Nanobody variants against a Pseudomonadota endonuclease

This site on an endonuclease from Pseudomonadota mixes charged and hydrophobic side chains across a helix and several loops. A binder has to cover the greasy patches while leaving nearby charges and backbone groups with either water or a hydrogen-bonding partner. The binder here is a nanobody (VHH), and each variant is built on the running best and compared with it. All structures and outcomes are computed, and only experiments could confirm them.

Target sequence: MIRKFIAPLAATTALTATAAFAQSSEVVRHGLPDSDFPILQAVEVPADATLVYLSGTVPEVADETAEKGSPEYFGDTATQTASVLASIEKKLAGIDLDMGDVIKMQAYLVAPEGSDGMDFEGFMKGYTQYFGTEEQPELPTRSVFEVAGLANPSWLVEIEVVAVRSGS

Starting nanobody: QVQLVESGGALVQPGGSLRLSCAASGRSVSIGRIRWYRQAPGKEREWVAYILGGGDLILYEDSVKGRFTISRDDARNTVYLQMNSLKPEDTAVYYCAAFVRRGGRMEVYWGQGTQVTVSS

Co-folded model of the target and the binder:
Amino acid sequence: MIRKFIAPLAATTALTATAAFAQSSEVVRHGLPDSDFPILQAVEVPADATLVYLSGTVPEVADETAEKGSPEYFGDTATQTASVLASIEKKLAGIDLDMGDVIKMQAYLVAPEGSDGMDFEGFMKGYTQYFGTEEQPELPTRSVFEVAGLANPSWLVEIEVVAVRSGS
Amino acid sequence: QVQLVESGGALVQPGGSLRLSCAASGRSVSIGRIRWYRQAPGKEREWVAYILGGGDLILYEDSVKGRFTISRDDARNTVYLQMNSLKPEDTAVYYCAAFVRRGGRMEVYWGQGTQVTVSS
Repeated sequence: MIRKFIAPLAATTALTATAAFAQSSEVVRHGLPDSDFPILQAVEVPADATLVYLSGTVPEVADETAEKGSPEYFGDTATQTASVLASIEKKLAGIDLDMGDVIKMQAYLVAPEGSDGMDFEGFMKGYTQYFGTEEQPELPTRSVFEVAGLANPSWLVEIEVVAVRSGS
Repeated sequence: QVQLVESGGALVQPGGSLRLSCAASGRSVSIGRIRWYRQAPGKEREWVAYILGGGDLILYEDSVKGRFTISRDDARNTVYLQMNSLKPEDTAVYYCAAFVRRGGRMEVYWGQGTQVTVSS
């Protein structure tokens, strides 16, 4: 079958198609297949991208007139989360990145005094102001942990992120 | 592609109640999140209430918590905002927004808004 014999050299054409695929330098973000929850299932990072690791970021004082150690001084989980994410955005802007470049987040939460556990709802109030919004529609991969404490006993939130700088 | 229509806005007295509806129509895509927003005269649009599909997570802005209740009827493709104990400060145009996931990002579709006026 001499006509069909020419088709096997299309395997070398398929090899050239993989070379064209290799020209893509884009980050690929995979959403959750069965959920509208605002996180990614996975992120693919091309080999020519630079990963940028930020140290953990902690809250700023919310009310300097409040008694140190009071709940009002750093605020509740929602307030502390918004403070931390604002600081992360500033850190990223200082190196010409933004919140849309974040591909991985780890959030360390402490249960507020008198609570049965971490205030996940409060965290989500802060988180959803910075991720998956009209102004910033991109989502990261994310884990959220309850921890026994942070370096300051009044901190309820510490967040570390990894961002990506595209090679192109 | 997704269209949202709000209804139920009215003039009410302080302490009154209203139920807003947000009916969604259009292509069958996963509607990521439904949020209610409001915009008072001369102010920026602010988030009010948020519900994920199935109701697993419900968030309220602090000034409305305990007074407003968001709910979803998936069979009718409609989201409701029950507003109780209304105050003059609740006077605003109320918008619903659908945050639809497309790949790794969210896209937003807005309704036209419905006017709520609370005055004595």

L59K, in CDR2, ranks lower than the start. The leucine lies against target helix residues E121, M124 and K125, and with lysine no reliable binding pose emerges. Lost hydrophobic contact, or a positive charge beside target K125, may be responsible.

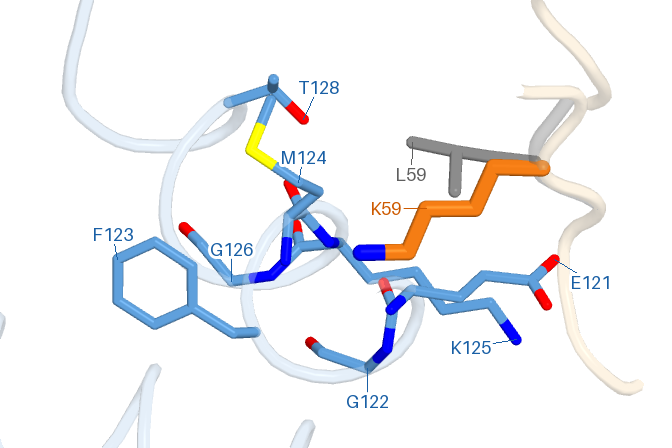
L59K laid onto the earlier pose, with the old side chain gray, the new one orange and target residues, including E121, M124 and K125, blue. Only one of the repeated predictions is pictured each time, with dashes for its possible hydrogen bonds; the text counts only contacts that most of the models share.

R101Q, in CDR3, is predicted to improve binding and is carried forward. Arginine hydrogen-bonds to the target backbone at L32 and S35. Glutamine bonds to it at L32, F37 and I39, still touches target G31 and adds contact with L139, although binder L52 loses target D36 and P38. An amide can both donate and accept hydrogen bonds, which probably suits this loop's backbone.

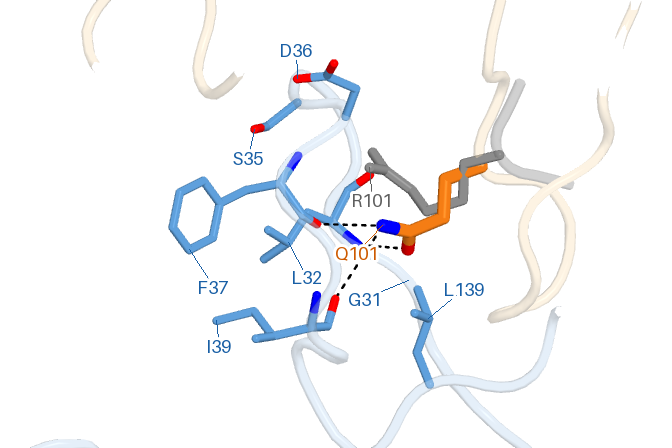
R101Q with target G31, L32, F37, I39 and L139.

Y50R/I51T/G104P ranks far worse. Beforehand, Y50 in CDR2 rests on target T128, I51 grazes target D36, and G104 in CDR3 skims target R29, G31, L40 and P137 to L139. The variant cannot be placed with confidence, and the loss cannot be assigned to any one mutation.

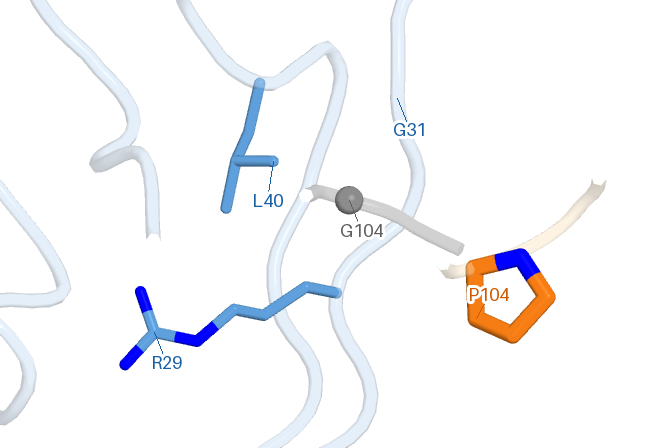
G104P laid onto the earlier pose, with target R29, G31 and L40.

L52G, in CDR2, is predicted to impair binding severely. Leucine sits against target F37, whereas the glycine variant has no dependable pose. Removing the side chain probably uncovers that aromatic ring and may also loosen the binder's loop.

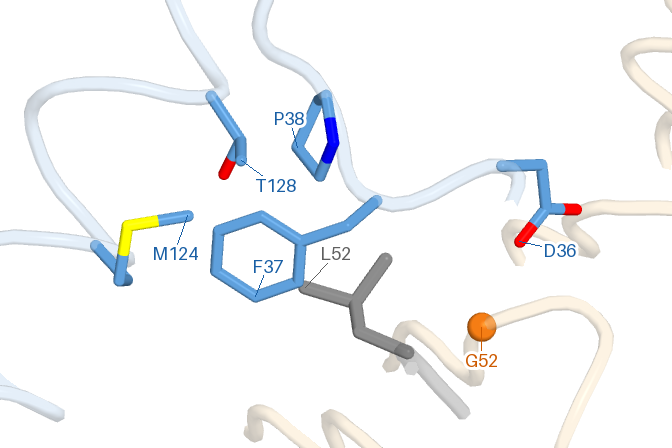
L52G with target D36, F37 and P38.

With F99I in CDR3, the design ranks far lower. Phenylalanine only brushes target D36 and G132, and isoleucine makes no consistent contact. Binder Q101 also loses its bonds to the target backbone at L32 and F37, and binder R105 comes off target P137. This suggests that the ring helps hold CDR3 in shape.

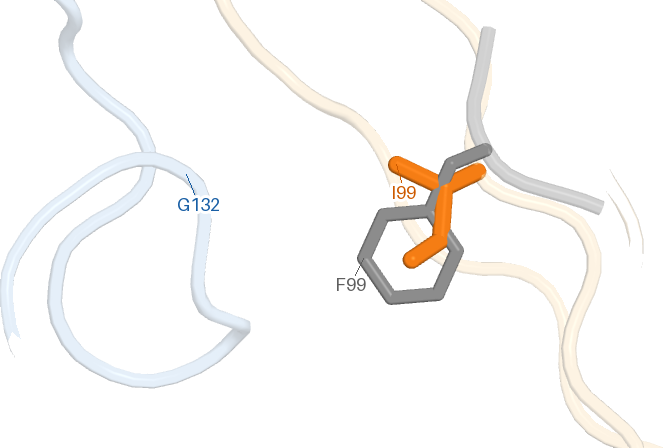
F99I with target G132.

R33A, in CDR1, ranks far higher and becomes the running best. Arginine leans on target D36, which alanine hardly reaches. Elsewhere, binder R35 gains a hydrogen bond to the target T128 backbone, F99 meets target T133, and the Q101 backbone bonds to target D36. Binder Y50 and G53 give up contacts with target T128 and D36, respectively, and binder K65 no longer sits near the like charge of target K125. Shedding the bulky arginine may let the interface settle more comfortably.

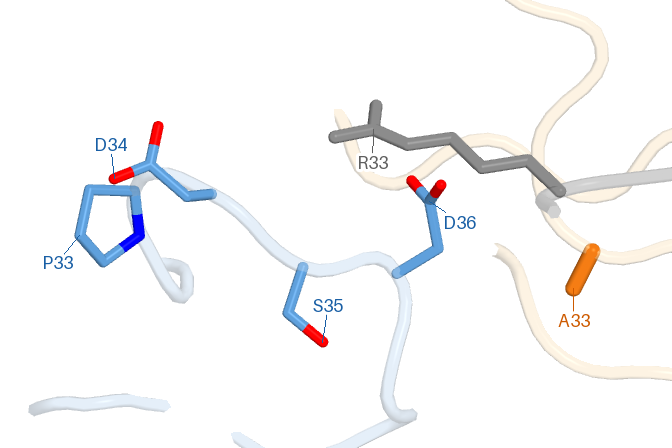
R33A with target P33, D34, S35 and D36.

L52M ranks worse, so leucine stays. Both side chains lie against target F37, and the contacts do not explain the difference.

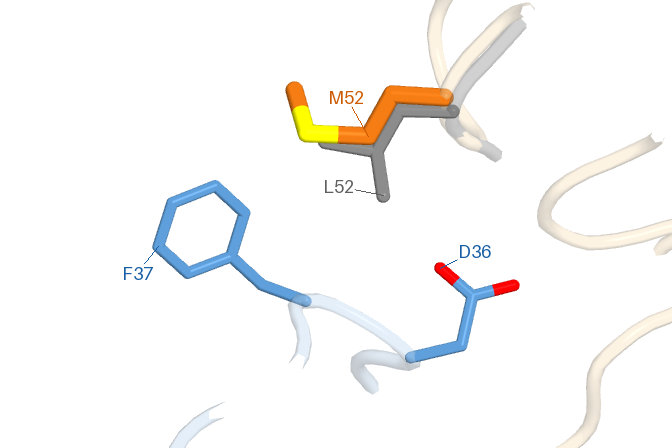
L52M with target D36 and F37.

G104L is predicted to impair binding greatly. Glycine makes only glancing contact with target R29, G31, L40, E138 and L139, and leucine leaves the pose uncertain. There may be little room for a large side chain where CDR3 approaches these residues.

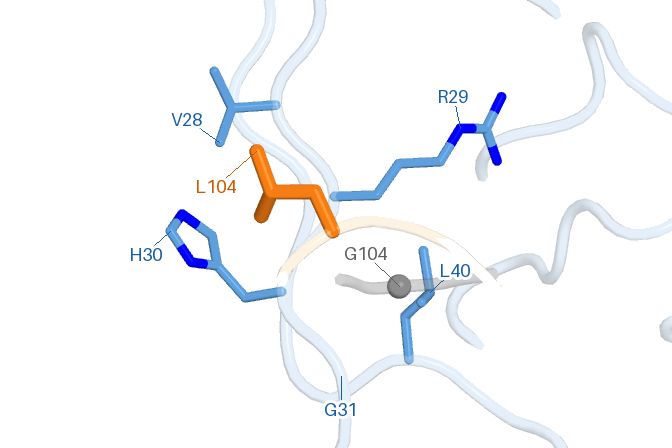
G104L with target R29, G31 and L40.

Y50F, which removes a hydroxyl from CDR2, ranks lower. Tyrosine at this stage just reaches target P38, while phenylalanine has no lasting target contact. The hydroxyl appears useful, though so faint a contact does not show why.

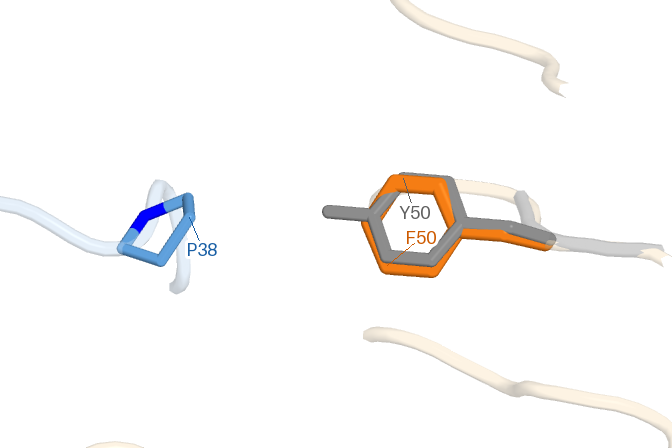
Y50F with target P38.

G32S, in CDR1, leaves the ranking essentially unchanged and is not kept. Glycine grazes target D36, and serine holds no regular contact. Binder A33, Y50 and L57 gain contact with target D36, T128 and F37, respectively, while binder F99 loses target T133. Added contacts alone do not guarantee a better prediction.

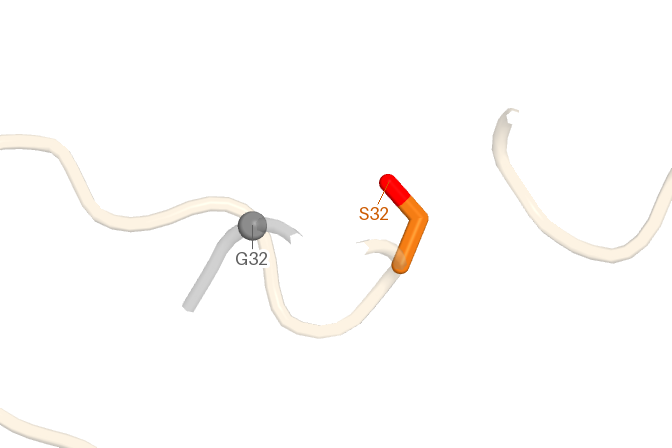
G32S with the old binder laid onto the new pose and no target residue close enough to draw.

L52Q ranks about level with the running best, and leucine is retained. Glutamine lies against target F37 just as leucine does. Since glycine and methionine both fare worse, the fit of the side chain may matter more here than its hydrophobicity.

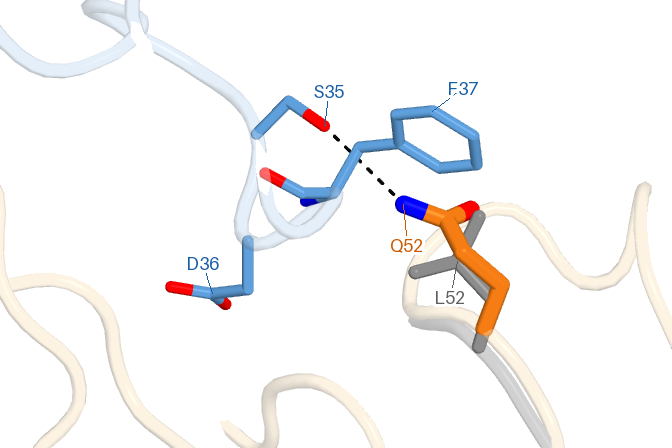
L52Q with target S35, D36 and F37.

G32T ranks better and is adopted. Like glycine, threonine scarcely touches target D36. However, binder R27 now forms a salt bridge with that aspartate and binder L52 reaches target P38, while binder R35 loses its bond to target T128. The benefit looks indirect: a beta-branched residue may shape CDR1 in a way that serine does not.

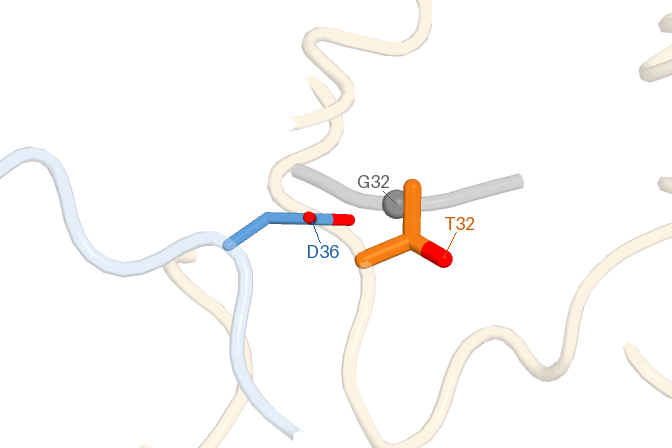
G32T with target D36.

The CDR2 combination G53P/G54A/I58K is predicted to improve binding, and all three mutations are carried forward. G53 makes a backbone hydrogen bond to target S35, which G54 lightly touches. In their place, P53 rests on target D36 and F37, and A54 also meets F37. Position 58 only skirts target E121 either way, and binder R35 regains its bond to the target T128 backbone. Better cover for the aromatic ring and a stiffer loop are plausible reasons, but no mutation is tested alone.

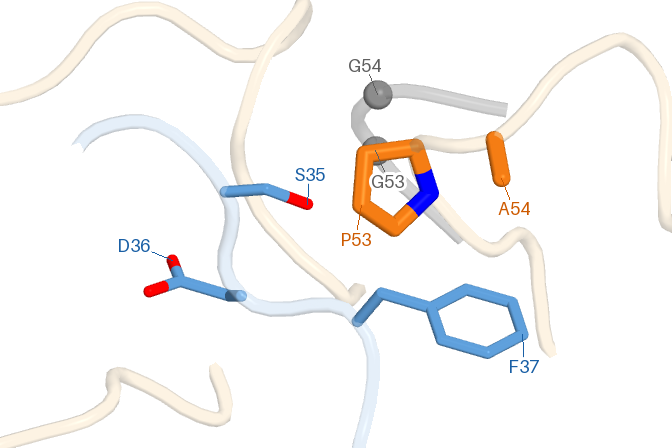
G53P and G54A with target S35, D36 and F37.

G104L, made on this new running best, ranks lower. Leucine now presses on target R29, in place of glycine's light contacts with R29 and its surroundings. The closer contact apparently does not make up for added bulk or lost backbone freedom.

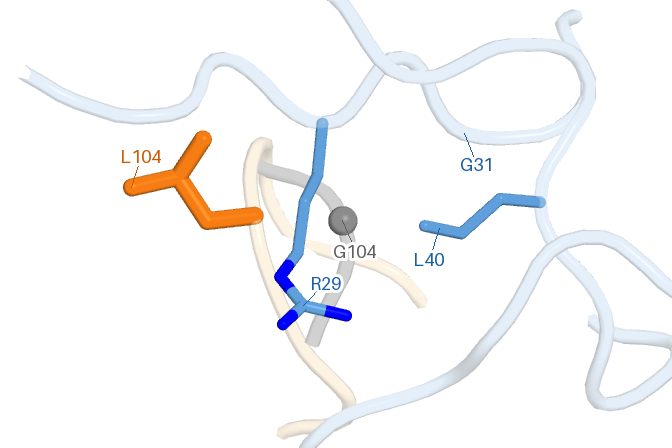
G104L with target R29, G31 and L40.

I31R, in CDR1, makes no appreciable difference to the ranking and is not kept. Both residues lie against target D34 and make a backbone-to-backbone hydrogen bond with target D36. Arginine adds a salt bridge to D36, perhaps of little value because binder R27 already pairs with that charge.

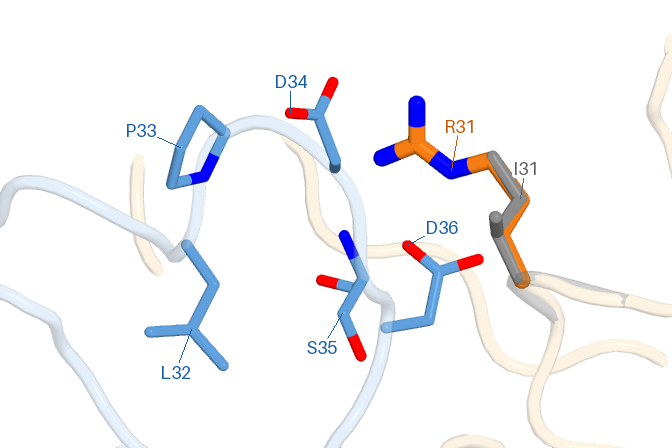
I31R with target D34, S35 and D36.

The best design overall carries G32T/R33A/G53P/G54A/I58K/R101Q. It ranks far higher than the start, and its interface is predicted with confidence.

Final nanobody: QVQLVESGGALVQPGGSLRLSCAASGRSVSITAIRWYRQAPGKEREWVAYILPAGDLKLYEDSVKGRFTISRDDARNTVYLQMNSLKPEDTAVYYCAAFVQRGGRMEVYWGQGTQVTVSS

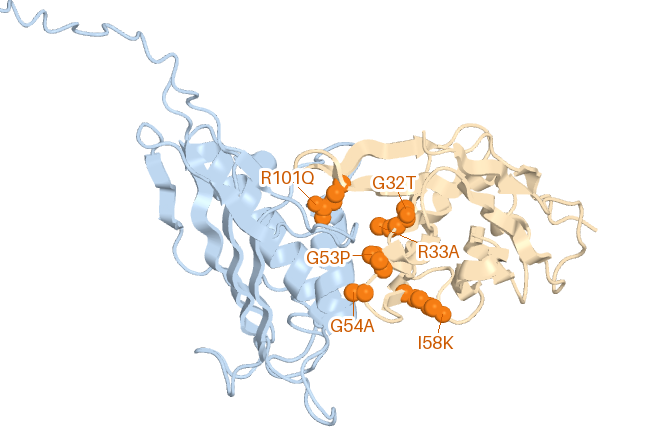
The final complex, with the target pale blue, the binder pale orange and side chains that differ from the start as orange spheres.

Around the target loop from D34 to I39, the predictions favor compact side chains and hydrogen bonds to backbone. On the binder, that means glutamine at 101, alanine at 33 and threonine at 32, with R27 supplying a charge partner for target D36. Target F37 is best covered by leucine or glutamine at binder position 52, and by P53 and A54, which are favored as a set with K58.

Along the target helix, the modelled interface rests on the binder's hydrophobic W47, L57 and L59, on Y50, and on a salt bridge from binder D62 to target K125. Binder R105, M106, V108 and W110 cover the target loop from G132 to L139, though no variant tests them. The predictions also favor keeping binder F99 and G104, despite their modest direct contacts. They argue against lysine at 59, glycine or methionine at 52, phenylalanine at 50, isoleucine at 99 and a bulky residue such as leucine at 104.